A tyrosine near the end of a strand marked the site examined here on the bacterial regulator of nucleoside diphosphate kinase, with hydrophobic and charged side chains nearby and a glycine-rich loop beyond it. The binder was a nanobody, and both chains were numbered sequentially, without an antibody scheme. All structures and outcomes were computed from models of the interface, and none was measured.

Target sequence: MSRPQILLTVEDYNRLRALLTSRVAQYVSGSERLAELRTELQRARVVESGEVPADVVTMNSIITFRDLDTDELETYMLVYPGDADISKGRLSVLAPIGTAILGFRVGDEVRWGVPVGWRKLRIETLVYQPERGGTDVLAEADLYQSSI

Starting nanobody sequence: QVQLVETGGGLVQAGGSLRLSCAASGRTSGINAVAWFRQAPGTEREFVALIVPGDLTGYADSVKGRFVISRDNDKNMAYLQMNSLKSEDTAIYYCGASELRNSYSPRYVRNPAYWGQGTQVTVSS

This is the structural model for those sequences.
């Protein structure tokens, strides 16, 4: 399935472009991951902060994943590399999962590569989007499950 | 049942600081998210700040850079440090608490499971 065009704010687009030319990116570049992010930036739809939909994962958003194999929820924040700390739930945008979710929407499914295979995840809730503050956008399946 | 009590409100001059506290008591196991809201007369309650697992934080645009949320889980306390206060920060401030790990009843910033009674903050020029 072809990857949908991601949505980015002007601020995030500009900062991500600056990141791609920075010493951090040069020093840690496994060139394929940087090329993937660069490709996504080139094809991204760039919008103003006030125009980003409430269900889009932006930089510094806090999201909850549902692991589709275990049905467990995990909470993460998508951050720039200087703020990354996976043990605290801060996912670098340069990590495979971070690149995979940037600009995606609640309800989208992604894969997270682990040493022994893949985790299948769904973006379940966007707990916080900087452009809108707190949010309560849920995947439609969960809305039906939570009735009564 | 969880009870939340806000303290630390009061009158302060513009440019000043206040620190609000939110004390949780009762059956607090499972509570892992705290948010602050505020409501001025004639307006809807609005989101201010949140703190969730991993001590991840988020802020409303109007308070970014001026307010800092934190917590002390050993004491069942959450705090909102408010700096560089403006007259438009005048409101009743509420804390709300939730459990984000409950996959069948997700708690949001806007619909916390538990609420405090509120504390008045008044910023004079």
């Amino acid at each position: 399935m072809s990857r949908p065009q991601i949505l980015l704010t002007v601020e995030d687009y500009n900062r991500l472009r600056a990141l791609l030319t920075s010493r951090v990116a040069q020093y840690v570049s496994g060139s394929e991951r940087l090329a993937e992010l660069r490709t996504e930036l080139q094809r991204a739809r760039v919008v103003e902060s006030g125009e980003v939909p409430a269900d889009v994962v932006t930089m510094n958003s806090i999201i909850t994943f549902r692991d589709l194999d275990t049905d467990e929820l995990e909470t993460y924040m998508l951050v720039y590399p200087g703020d990354a700390d996976i043990s605290k739930g801060r996912l670098s945008v340069l990590a495979p999962i971070g690149t995979a979710i940037l600009g995606f929407r609640v309800g989208d499914e992604v894969r997270w590569g682990v040493p022994v295979g893949w985790r299948k995840l769904r973006i379940e809730t966007l707990v916080y989007q900087p452009e809108r503050g707190g949010t309560d956008v849920l995947a439609e399946a969960d809305l039906y499950q939570s009735s009564i | 049942q969880v009870q939340l009590v806000e303290t630390g409100g009061g009158l302060v001059q513009a440019g000043g600081s206040l620190r609000l506290s939110c004390a949780a008591s009762g059956r607090t196991s499972g509570i892992n998210a705290v948010a602050w809201f505020r409501q001025a007369p004639g307006t809807e309650r609005e989101f201010v700040a949140l703190i969730v697992p991993g001590d991840l934080t988020g802020y409303a645009d109007s308070v970014k850079g001026r307010f800092v949320i934190s917590r002390d889980n050993d004491k069942n306390m959450a705090y909102l440090q408010m700096n560089s206060l403006k007259s438009e920060d005048t409101a009743i401030y509420y804390c709300g608490a939730s459990e984000l790990r409950n996959s069948y009843s997700p708690r949001y910033v806007r619909n916390p499971a538990y609420w405090g009674q509120g504390t008045q903050v008044t910023v004079s020029s």

Initially, the nanobody's F47 lay against target G133 and G134, while L50 and the backbone of Y59 met target Y128. Each mutant was built on the best design so far, called the baseline. Below, substituted positions belong to the nanobody and their contact partners to the target.

The first mutant, L56I/N111S, altered a CDR2 leucine resting on I62, T75, Y76 and M77 and a CDR3 asparagine grazing D136. Predicted binding was sharply reduced, and no reliable pose emerged. Isoleucine branches closer to the backbone and may have fitted this surface poorly, although the substitutions were not separated.

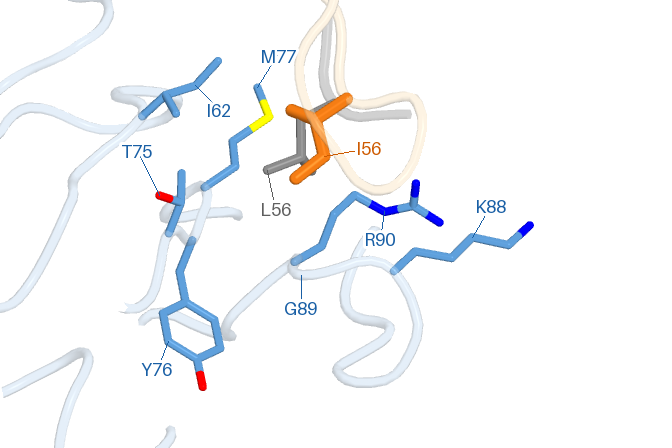
L56I beside target I62, T75, Y76 and M77, with the old side chain gray, the new one orange and target residues blue. In every panel, a dashed line is a polar contact in that particular model; the text goes by what most predictions agree on, which may be fewer bonds.

R107N/V109T changed a CDR3 arginine without a stable partner and a valine that brushed V127. The pair was expected to enhance affinity and became the baseline. The nanobody shifted, leaving N107 unpartnered and T109 lightly touching D136. A hydroxyl may suit an aspartate neighbor, but such sparse contacts did not explain the gain.

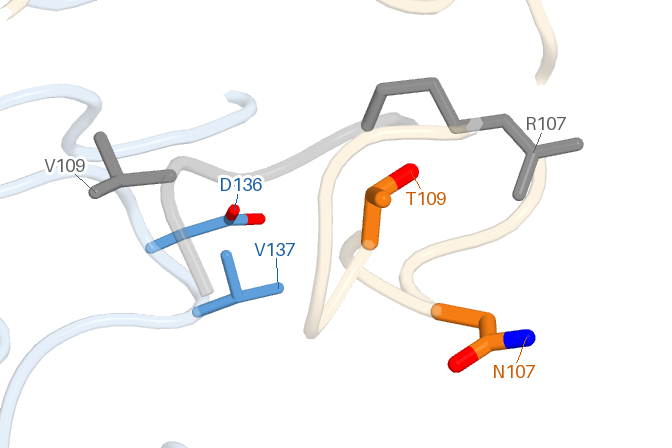
V109T and R107N with target D136 and V137.

In R101S/N102R, both original CDR3 residues met L73, the arginine lightly and the asparagine more fully. Predicted binding was essentially unchanged, so the baseline stayed. In a shifted pose both replacements only skimmed L73, suggesting that close packing there mattered little.

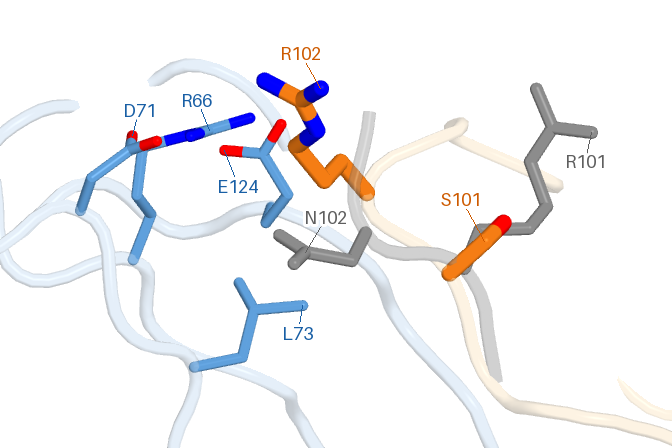
N102R and R101S near target R66, D71, L73 and E124.

G54L/T109S replaced a CDR2 glycine at the edge of K88 and the threonine beside D136. It was computed to be strongly unfavorable, yielding no dependable model of the complex. Leucine may have been too apolar for this spot, or the threonine's methyl group may have been missed.

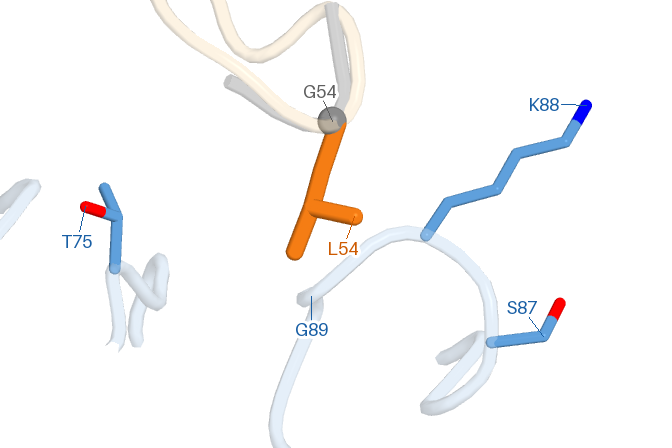
G54L near target T75, S87, K88 and G89.

G54W/T109V revisited those light contacts with K88 and D136. Expected affinity fell steeply, and the nanobody could not be placed with confidence. Tryptophan's large ring may have fitted badly, though the threonine hydroxyl was lost at the same time.

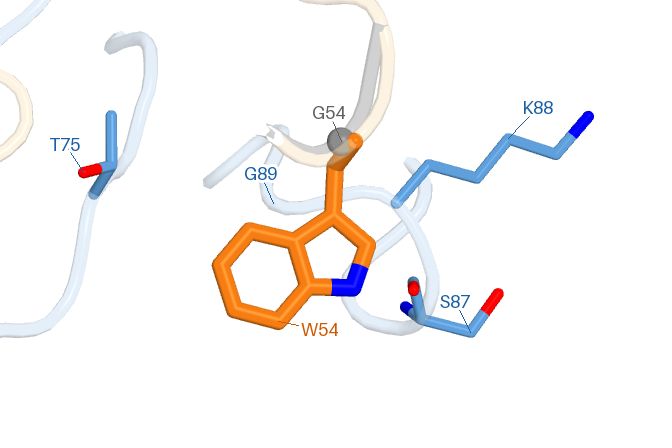
G54W near target T75, S87, K88 and G89.

G54H/N102R combined another replacement of the glycine by K88 with that of the asparagine on L73. Predicted binding improved, and both were carried forward. In a shifted pose, H54 lay against K88 and G89 and hydrogen-bonded to the T75 backbone. R102 formed salt bridges with D71 and E124, despite approaching the like-charged R66. Nanobody P53 gained contact with T75, while L56 lost contact with R90. A compact, polar ring plausibly suited position 54, but either substitution could have contributed.

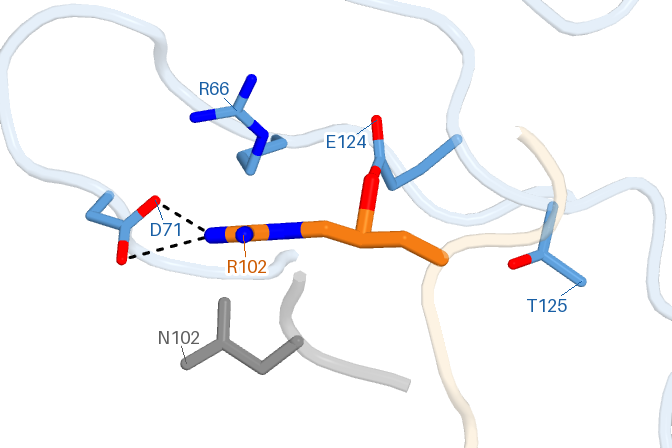
N102R among target R66, D71, E124 and T125.

E99N/Y104G exchanged two CDR3 residues that had no lasting contact with the target. This mutant was computed to be favorable and became the baseline. N99 remained unpartnered and G104 just reached R66, but the pose moved, returning L56 to R90 and bringing nanobody R110 against D136. The benefit was probably indirect, perhaps through letting the loop settle differently.

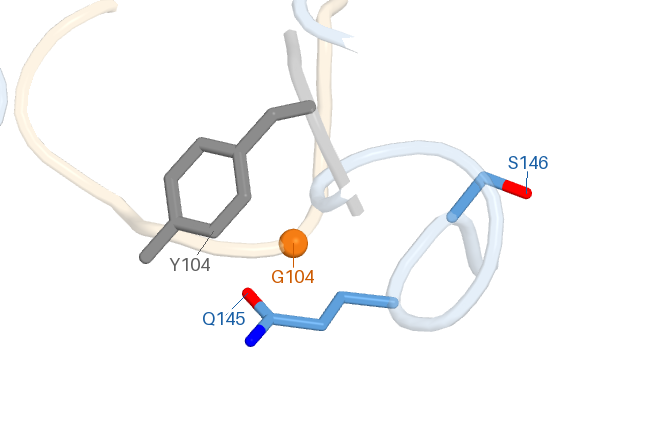
Y104G with target Q145 and S146.

R101S/Y108P removed the arginine skimming L73 and a CDR3 tyrosine that lay across T125 and V127. No appreciable change in affinity was predicted, and neither was kept. S101 still brushed L73, and P108 retained V127. Nanobody T109 gained a hydrogen bond to the V127 backbone while L56 left I62, so gains and losses may have balanced.

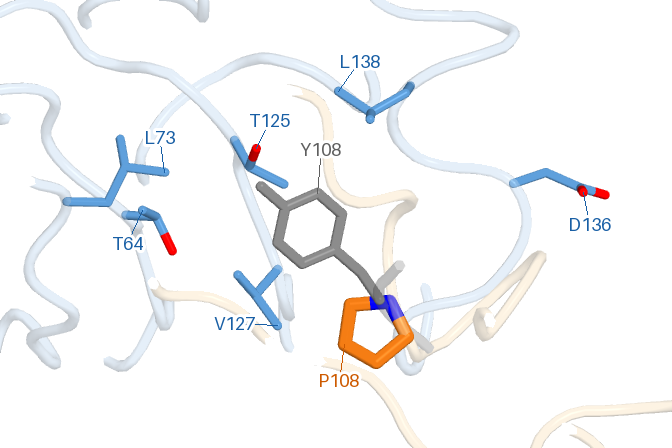
Y108P near target T125 and V127.

L56G/T109A targeted the leucine now touching I62, Y76, M77, G89 and R90, and the threonine now contacting V127 and hydrogen-bonded to D136 and the G134 backbone. The substitutions were expected to reduce affinity greatly, and no credible pose remained. Stripping away both broad packing and a bonding hydroxyl probably cost too much.

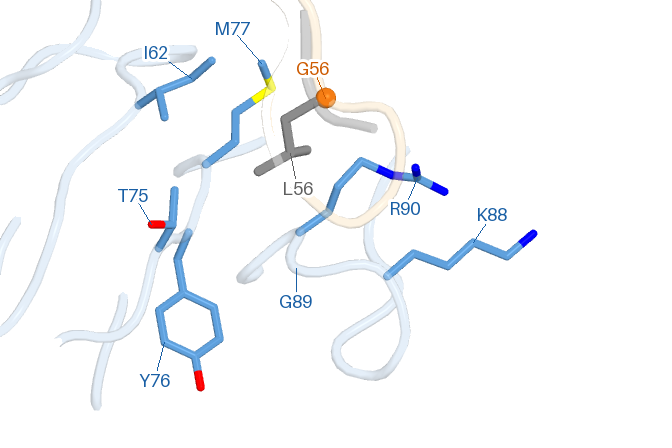
L56G beside target I62, Y76, M77, G89 and R90.

Y108P/N111D paired replacement of the tyrosine on T125 and V127 with that of the asparagine grazing D136. Predicted binding held about level, leaving the baseline in place. Proline again touched V127, while D111 had no consistent partner. Both positions appeared peripheral, which cast more suspicion on L56I in the first mutant.

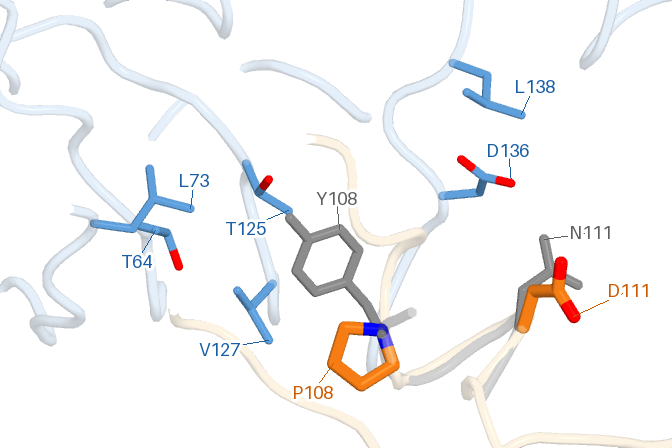
Y108P and N111D, with target T125, V127 and D136.

Y108V/T109V changed the same tyrosine and the threonine bonded to G134 and D136. It was computed to be roughly neutral and was not adopted. V108 lost regular contact, and V109 rested on G134 and T135 without hydrogen bonds. Elsewhere, nanobody V52 reached T75 and N107 hydrogen-bonded to T125. The threonine's bonds thus seemed replaceable, pointing toward tryptophan as the problem in G54W/T109V, albeit in a different background.

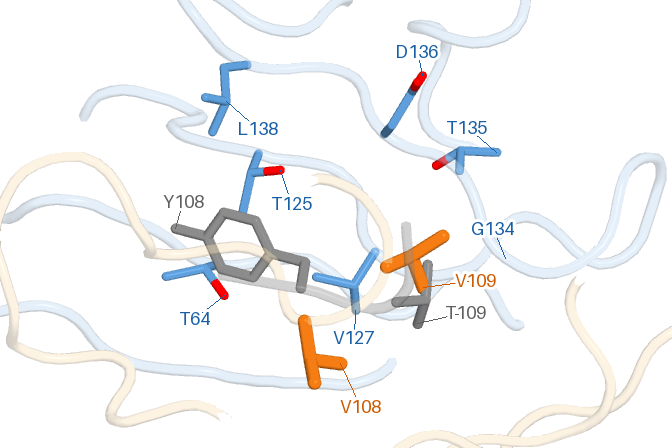
T109V and Y108V near target T125, V127, G134, T135 and D136.

H54F/R110T replaced the histidine against K88 and G89 and the arginine against D136. A large loss of affinity was predicted, with no trustworthy pose. Phenylalanine lacks histidine's polar nitrogens, and threonine lacks arginine's reach and positive charge; either difference could have been responsible.

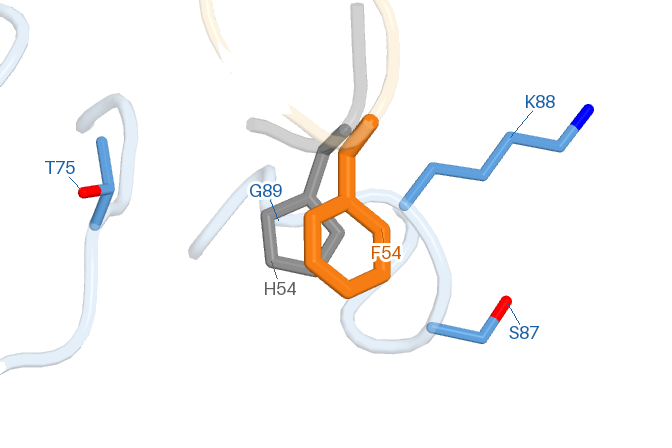
H54F near target T75, S87, K88 and G89.

H54E/L56E put acids in place of that histidine and of the leucine spanning I62, Y76, M77, G89 and R90. The computed effect was highly unfavorable, and the binding mode became uncertain. Although K88 and R90 offered opposite charges, pressing a carboxylate against the hydrophobic part of this patch was probably costly.

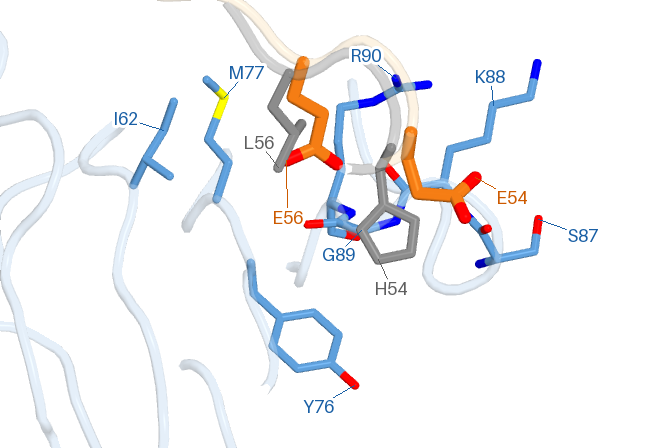
L56E and H54E with target I62, Y76, M77, K88 and R90.

L56A/G104Q shortened the same leucine and enlarged the glycine bordering R66. Predicted binding dropped markedly, without a well-defined complex. Alanine likely could not cover the leucine's patch, though glutamine may also have disturbed CDR3.

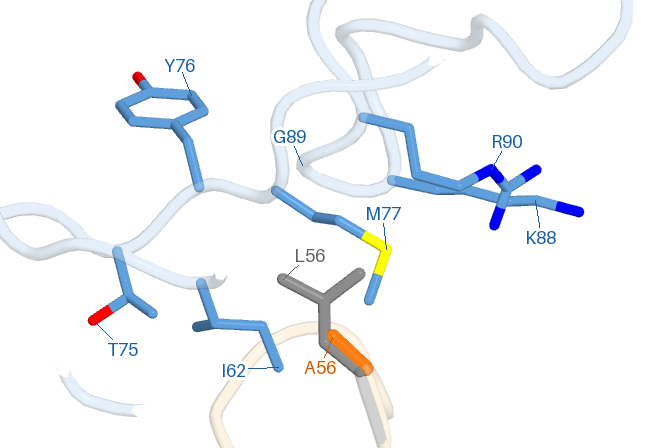
L56A beside target I62, Y76, M77, G89 and R90.

V52I/T109D lengthened a CDR2 valine resting on I62 and replaced the threonine bonded to G134 and D136. Modelled affinity was much reduced, and no convincing pose was found. Aspartate may have been repelled by D136, or isoleucine may have crowded I62.

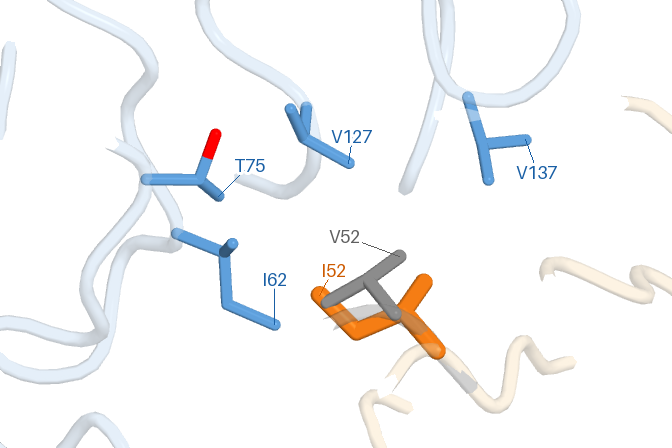
V52I near target I62 and T75.

The best design overall therefore carried G54H/E99N/N102R/Y104G/R107N/V109T. Its interface was modelled with confidence, and its predicted binding was greatly improved over the start.

Final nanobody sequence: QVQLVETGGGLVQAGGSLRLSCAASGRTSGINAVAWFRQAPGTEREFVALIVPHDLTGYADSVKGRFVISRDNDKNMAYLQMNSLKSEDTAIYYCGASNLRRSGSPNYTRNPAYWGQGTQVTVSS

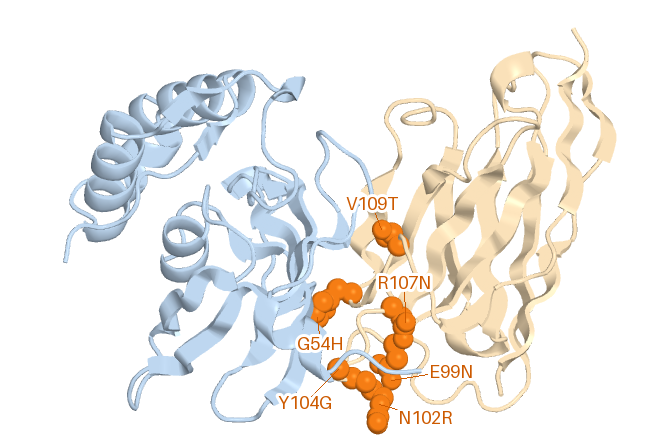
The final complex, with the target pale blue, the nanobody pale orange and side chains differing from the start as orange spheres.

Taken together, the predictions favored leucine at nanobody position 56, covering target I62, Y76, M77, G89 and R90, alongside valine at 52 on I62 and a compact, polar histidine at 54 against K88 and G89. Nanobody F47, L50 and the Y59 backbone held target Y128, although they were never varied. In CDR3, S103 hydrogen-bonded to D71, R110 met D136, and a small, uncharged, branched residue suited 109, with threonine bonding to G134 and D136. Positions 101, 108 and 111 appeared tolerant, and the R102 salt bridges were not among the final contacts. Because substitutions came in pairs, individual blame remained uncertain, but the predictions argued against shrinking, reshaping or charging L56, placing large hydrophobic side chains at 54, and introducing an acid at 109 beside target D136.